# Designing a nanobody against ribosomal protein uL29

The target is uL29, a protein of the large ribosomal subunit, from Campylobacterales.

Target sequence, possibly a single domain: MKMKFIELKDKDINELKSMLKEKKAELFKLRLELKTMQLTNPSQIAVVRKDIARINTAISAKENS

Starting nanobody: QVQLVESGGGMVQPGGSLRLSCAASGFTLRDSDNHWVRRAPGKGPEWVSTIFKGDSSTSYADSVEGRFTISRDNAKNTLYLQMNSLKPEDTALYYCAKEEIYDYYDSIVYWGQGTQVTVSS

This is the structural model for those sequences.
Amino acid sequence: MKMKFIELKDKDINELKSMLKEKKAELFKLRLELKTMQLTNPSQIAVVRKDIARINTAISAKENS
Amino acid sequence: QVQLVESGGGMVQPGGSLRLSCAASGFTLRDSDNHWVRRAPGKGPEWVSTIFKGDSSTSYADSVEGRFTISRDNAKNTLYLQMNSLKPEDTALYYCAKEEIYDYYDSIVYWGQGTQVTVSS
């Protein structure tokens, strides 16, 4: 499921940083599953990377306001 | 060179507790995200927990949340996993792991020999 910026803009910076860390752990899990040929849907990696990018953008917006 | 050495495994009854240790050398644990991973018999690796660099916040797999606690002693360069309320399904070879992201698509995962945890009545 893709994450949209509008869903992130109302969250405070601490929530965003927590979400970022959860997504980074999820990315590690997916990369581990790919390396061991357990991952049935490799596009999940791209989805999580896009989520990380959107969370980073939301964090940057908070820091600039 | 990066080296990770796990210890502290053993046999324990359901409901019991164990504390795993991971001695790291060749890098500073505080400067990276650090993970615990386990392999149950006949299965591939399963992510267990992460402790993040910086603020040392933590994340857990749903199957262990509330029962396991990851921690780090920066002075000893040692990672720990406190395992409480152990169940037979926690039986596995437990590894500590460090991922080094090489570029956009590639990473290297470092892990040790593992330490065996067996939960059986």

The site is mostly helical. Target A25, F28 and L32 form a hydrophobic patch amid charged residues, including target K21, E22, K24, R31, K35 and R49.

All structures and binding outcomes here are computed, not measured. Numbering is sequential along each chain, not by an antibody scheme. Target residues are marked as such, and all others belong to the binder.

## Variant 1

What does S57G/I101Y/Y104D do to the starting design's interaction with the target?

Prediction: It tightens the interaction, and this variant becomes the running best.

In CDR3, Y101 settles against target K24, while D104 gives up the old tyrosine's contact with target R49, which Y105 takes over. In CDR2, G57 loses a hydrogen bond to target K21 and D55 loses its salt bridge, but S56 gains a backbone hydrogen bond there. No single replacement can be credited.

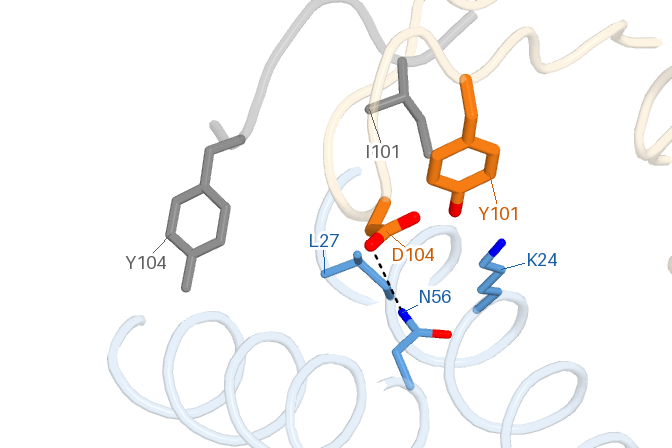
Y104D/I101Y near target K24, L27 and N56, with old side chains gray, new ones orange and target residues blue. Only one of the repeated predictions is pictured each time, with dashes for its possible hydrogen bonds; only those that persist from model to model count as bonds in the text.

## Variant 2

Would H35Y/D106K make a stronger or weaker binder?

Prediction: Much weaker.

No reliable binding pose emerges. In the running best, H35 in CDR1 rests on target F28, and D106 in CDR3 forms salt bridges with target R31 and R49. Crowding by tyrosine or repulsion of lysine could be responsible.

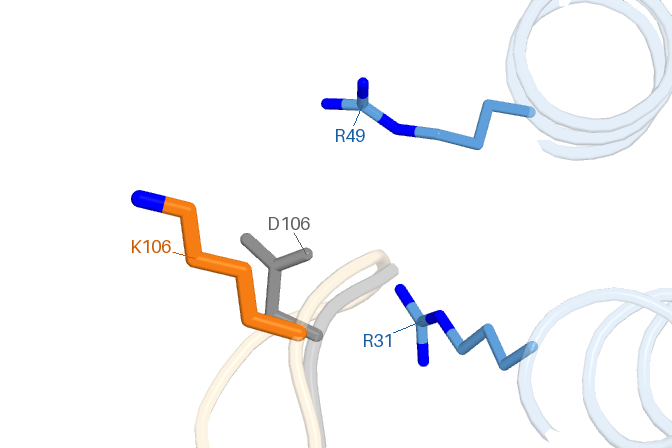
D106K beside target R31 and R49.

## Variant 3

Is T50N/Y105R/D106N a gain, a loss or neutral for binding?

Prediction: A loss.

R105 loses tyrosine's packing against target I52 and A53 and brings positive charge near target R49. N106 trades its salt bridges for a hydrogen bond to that arginine, so CDR3 may complement this basic surface less well. Position 50 in CDR2 remains peripheral.

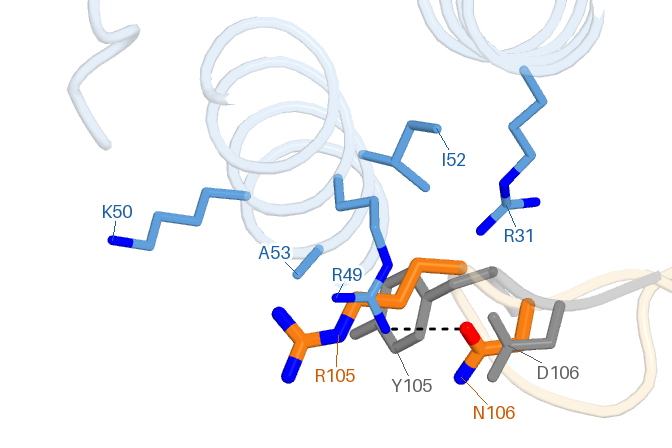
Y105R/D106N with target R31, R49, I52 and A53.

## Variant 4

Should H35M/F52T/S107K be considered a downgrade from the running best?

Prediction: Yes, a large downgrade.

The binder cannot be placed with confidence. The replacements remove rings that lay against target F28 (H35) and target K21 and A25 (F52, in CDR2), and add a CDR3 lysine where serine grazed target R31. Any of these might contribute.

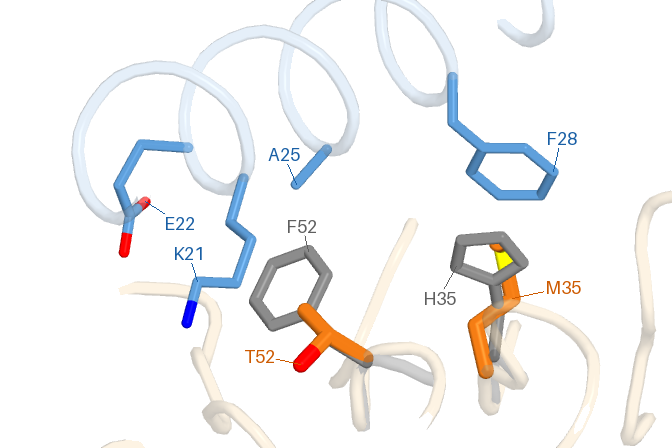
F52T/H35M overlaid on the earlier pose, with target K21, A25 and F28.

## Variant 5

Is K53E/D55G/Y101I harmful or helpful?

Prediction: Neither, apparently, so the running best stays.

CDR2 positions 53 and 55 make no lasting contact before or after. I101 loses tyrosine's packing against target K24, but D33 gains a salt bridge to that lysine, perhaps compensating.

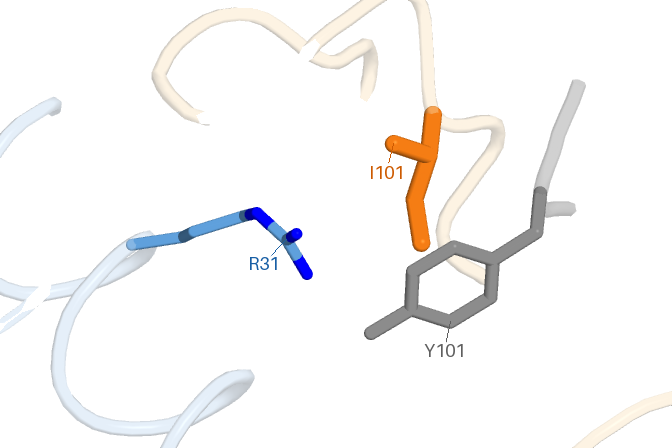
Y101I near target R31, with the old binder overlaid on the new pose.

## Variant 6

How does T58K/Y105E/D106W affect the interaction?

Prediction: It loosens the interaction.

E105 gains a salt bridge to target R49 but sheds tyrosine's packing, while W106 lies against that arginine without aspartate's salt bridges. Charge and ring may not be interchangeable here. In CDR2, K58 makes no stable contact, and neighboring S59 loses its hydrogen bond to target E22.

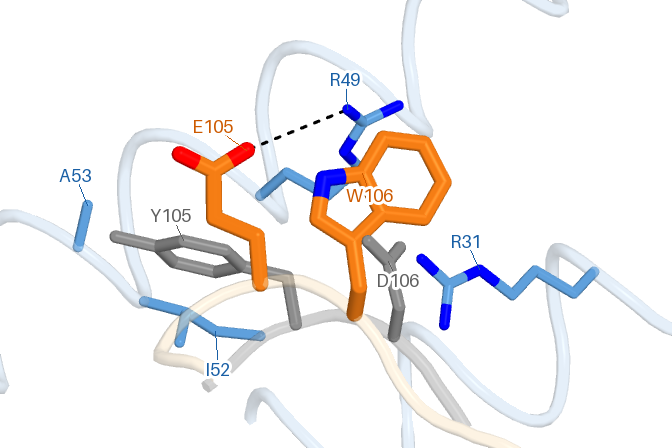
Y105E/D106W with target R31, R49, I52 and A53.

## Variant 7

With H35L/F52Y, would binding be stronger or weaker?

Prediction: Far weaker.

The complex has no dependable pose. Leucine changes the shape facing target F28, and tyrosine adds a hydroxyl to the ring against target K21 and A25. One or both sites may demand a close fit.

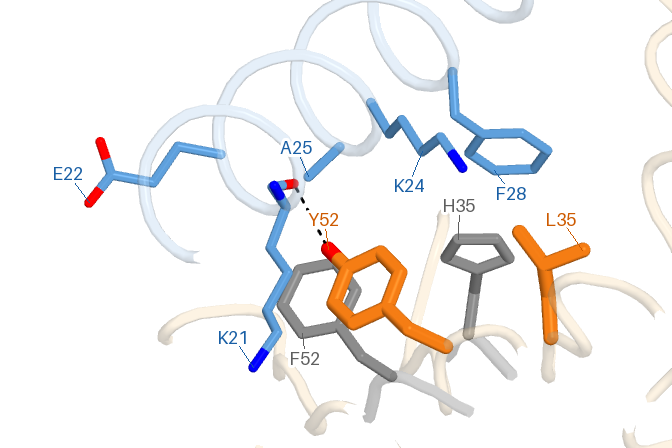
F52Y/H35L near target K21, A25 and F28.

## Variant 8

Would you label F52Y/E99Y a gain, a loss or neutral?

Prediction: A large loss.

No convincing pose is found. E99 in CDR3 lay against target F28, where tyrosine may be too bulky. F52Y also appears in variant 7, which makes it a suspect without isolating it.

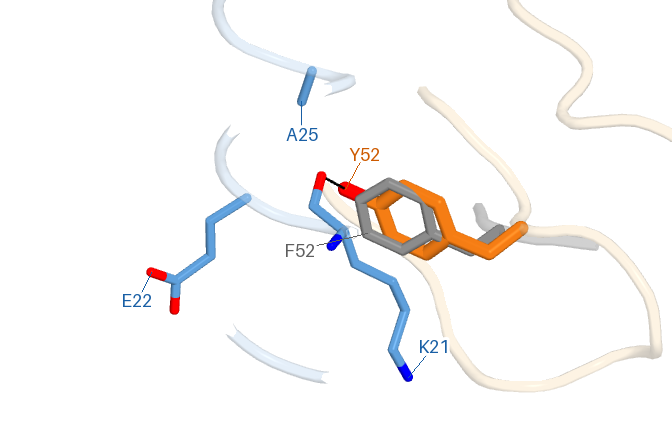
F52Y beside target K21, E22 and A25.

## Variant 9

Is S56G/S107N a step down from the running best?

Prediction: No, an upgrade, and both replacements carry forward.

N107 packs against target R31, which the shorter serine only brushed, while G56 lets go of target K21. In the framework, P45 gains a backbone hydrogen bond to target Q38, and W47 meets target A25. These gains may outweigh the loss of some Y105 packing and of the D106 salt bridge to target R31.

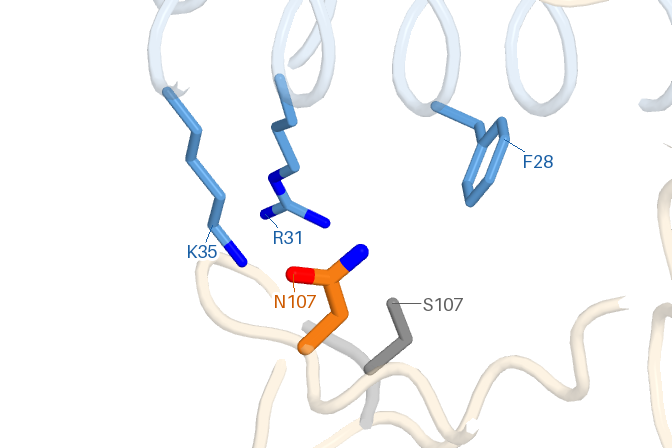
S107N with target F28, R31 and K35.

## Variant 10

Does T50R/D104S/V109I help or harm?

Prediction: It appears very harmful.

The binder's placement becomes uncertain. T50 only skimmed target A25, but arginine may not fit there. S104 removes negative charge near target R31 and R49, and I109 enlarges a CDR3 side chain already touching target F28.

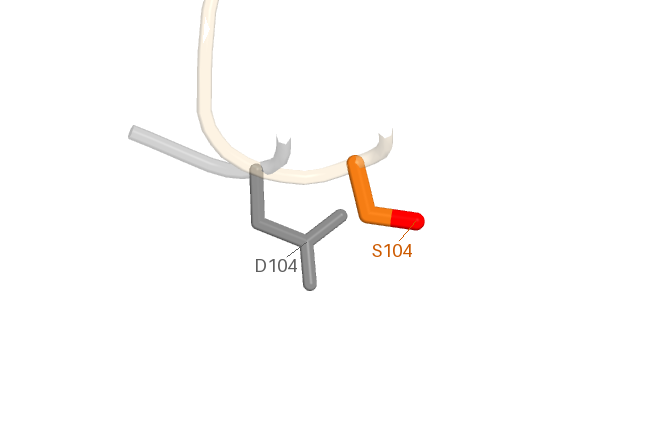
D104S overlaid on the earlier pose.

## Variant 11

What does F52S/T58N/Y105R do to the interaction?

Prediction: It loosens it greatly.

S52 still touches target K21, though serine offers much less surface than phenylalanine. R105 loses the backbone hydrogen bonds to target R31 and R49, along with packing against the latter. Beside N58, S59 no longer bonds to target E22. These losses may add up.

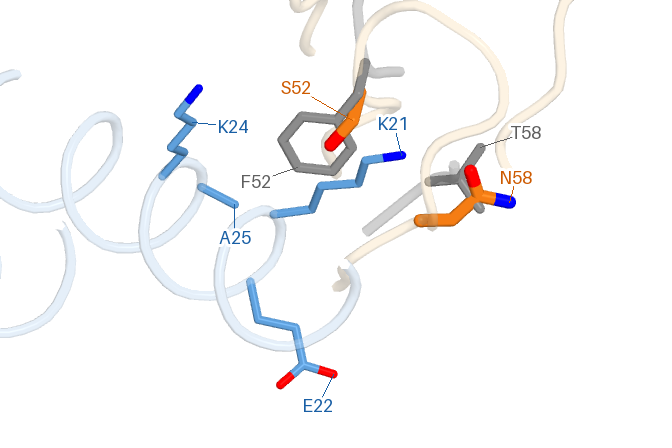
F52S/T58N near target K21, E22 and A25.

## Variant 12

Would you call H35Q/S59V/E99W a stronger or weaker binder?

Prediction: Considerably weaker.

Q35 and W99 still contact target F28, and W99 also reaches target R31. V59 meets target A25 but lacks the hydroxyl that bonded to target E22. Backbone hydrogen bonds to target Q38 and R31 also vanish, suggesting that extra packing cannot replace these polar contacts.

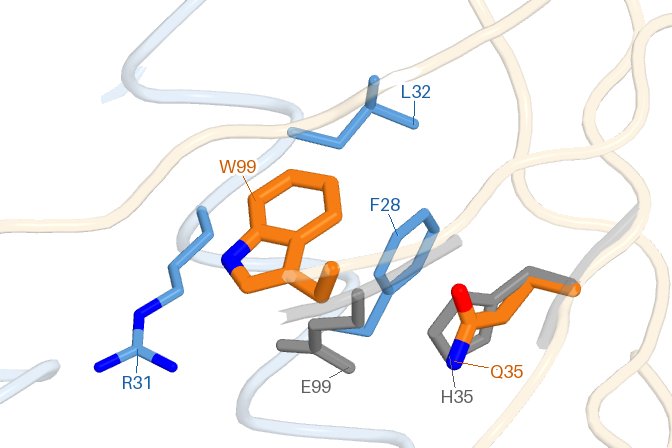
E99W/H35Q with target F28, R31 and L32.

## Variant 13

Does T58I/S59M count as a gain, a loss or neutral?

Prediction: A large loss.

I58 makes no lasting contact. M59 lies against target E22 and A25 without serine's hydrogen bond, and P45 loses its bond to target Q38. A small polar residue seems better suited to position 59.

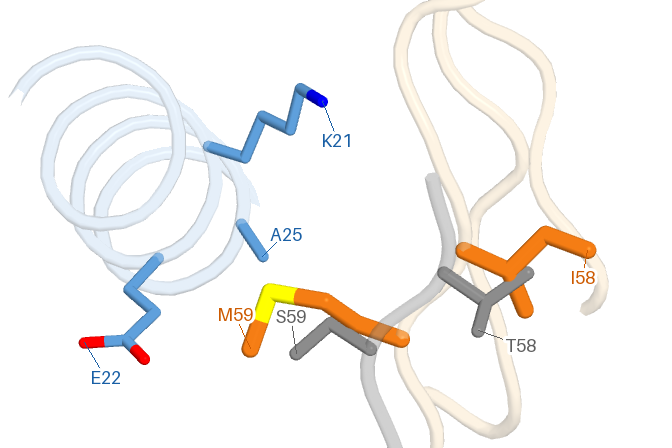
S59M/T58I beside target K21, E22 and A25.

## Variant 14

Should we regard D33N/G57I/D106S as a downgrade?

Prediction: Yes, a severe one.

I57 gains packing against target K21, while D33 in CDR1 and D106 had only glancing contacts to lose. The contacts do not explain so large a drop, although removing two negative charges near a basic surface may matter.

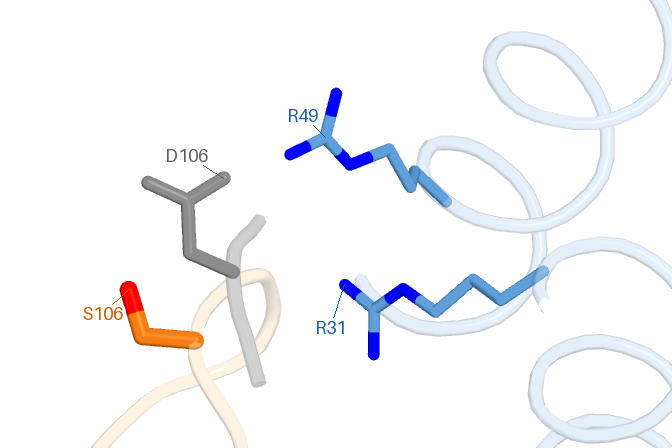
D106S near target R31 and R49.

## Variant 15

Is G57R/S59Y/E99L harmful or helpful?

Prediction: Very harmful, apparently.

No trustworthy pose results. Possible causes are arginine's positive charge near target K21, the removal of the serine bonded to target E22, and a differently shaped side chain against target F28.

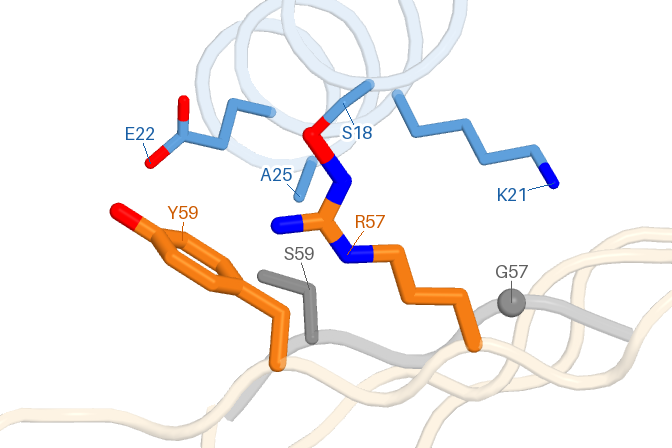
S59Y/G57R with target S18, K21, E22 and A25.

## Variant 16

What effect does Y101I/Y105R have on the interaction?

Prediction: It tightens it, giving a new running best.

Position 101 returns to isoleucine and remains marginal. R105 keeps the backbone hydrogen bond to target R31 but leaves target R49, which gains a salt bridge with D104. That pairing may explain the benefit. Y105R accompanied predicted losses in variants 3 and 11, so its context probably matters.

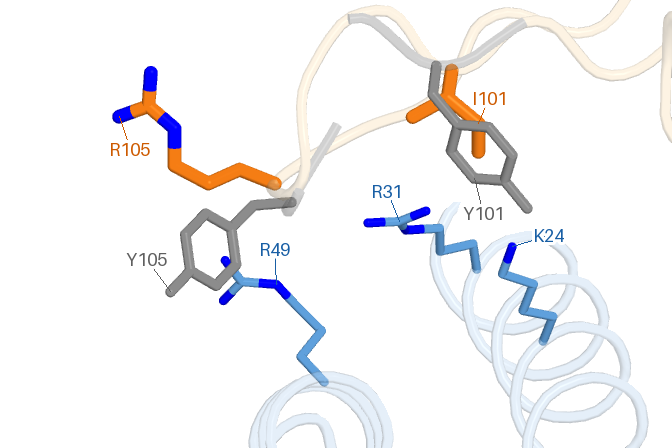
Y105R/Y101I near target K24, R31 and R49.

## Variant 17

Would S59R/E99I/N107I strengthen or weaken binding?

Prediction: It would weaken it sharply.

R59 gains a salt bridge to target E22 and hydrogen bonds to target S18, and both isoleucines touch target R31. However, I107 forfeits asparagine's hydrogen bonds to target K35, and backbone bonds to target R31 and Q38 disappear. These polar losses plausibly dominate.

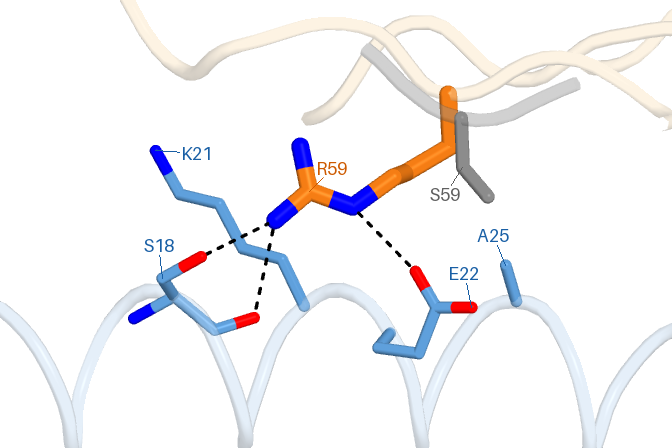
S59R beside target S18, K21, E22 and A25.

## Variant 18

Is F52D/D106Y best labelled a gain, a loss or neutral?

Prediction: A heavy loss.

The binder finds no well-defined pose. Aspartate puts charge where a hydrophobic ring met target K21 and A25, and tyrosine cannot keep the salt bridge that D106 now makes with target K35. Either could be costly.

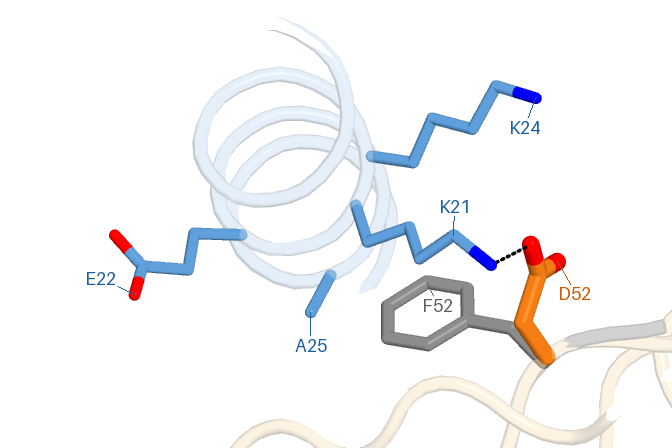
F52D with target K21, E22, K24 and A25.

## Variant 19

Would S59Y/R105W be a downgrade from the running best?

Prediction: Yes, a downgrade.

Y59 trades the hydrogen bond to target E22 for packing against target K21 and E22. W105 leans on target R49, while D104 and D106 lose their salt bridges to target R49 and K35. The added aromatic surface seems not to repay those losses.

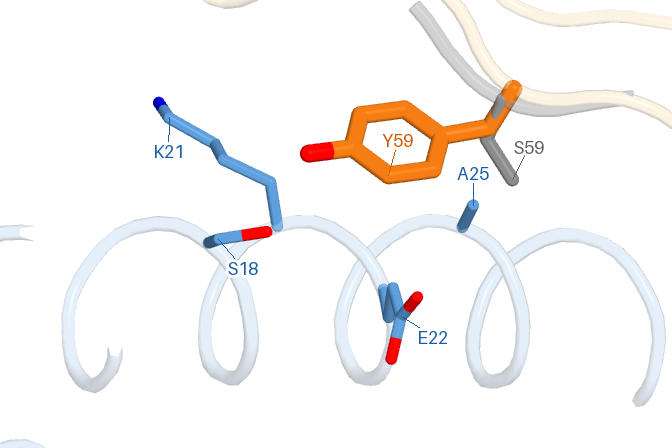
S59Y near target S18, K21, E22 and A25.

## What this target wants from a binder

The overall best is variant 16, predicted to bind far better than the start. Its net replacements are S56G/S57G/Y104D/Y105R/S107N.

Final sequence: QVQLVESGGGMVQPGGSLRLSCAASGFTLRDSDNHWVRRAPGKGPEWVSTIFKGDGGTSYADSVEGRFTISRDNAKNTLYLQMNSLKPEDTALYYCAKEEIYDDRDNIVYWGQGTQVTVSS

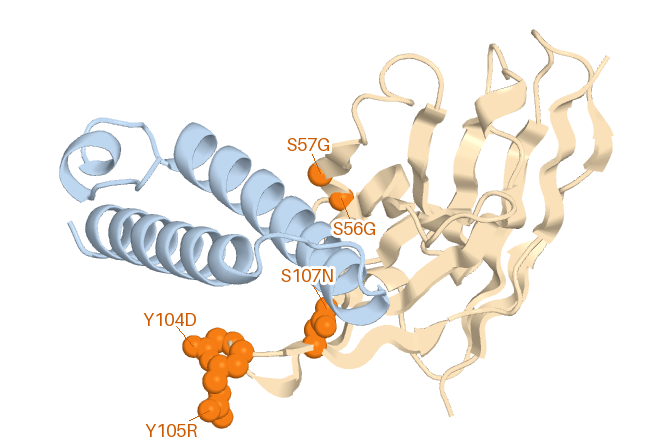
The final complex, with the target pale blue, the binder pale orange and side chains that differ from the start as orange spheres.

Because replacements always came in groups, preferences at single positions are inferences.

The predictions favor keeping the packed center: H35, E99 and V109 against target F28, and F52 against target K21 and A25. Hydrophobic framework residues V37, P45, W47 and W111, never varied, complete the cover over target A25, F28 and L32.

Around that center, they favor small polar and acidic side chains: S59 for target E22, D104 for target R49, and D106 and N107 for target K35. Positions 104 and 105 also hold target R31 through backbone hydrogen bonds. Glycine is accommodated at 56 and 57, beside the D55 salt bridge to target K21.

The predictions argue against reshaping positions 35, 52 and 99, enlarging S59, or removing the negative charge at 106. Every variant containing such a change is predicted to bind more weakly, even when it adds packing.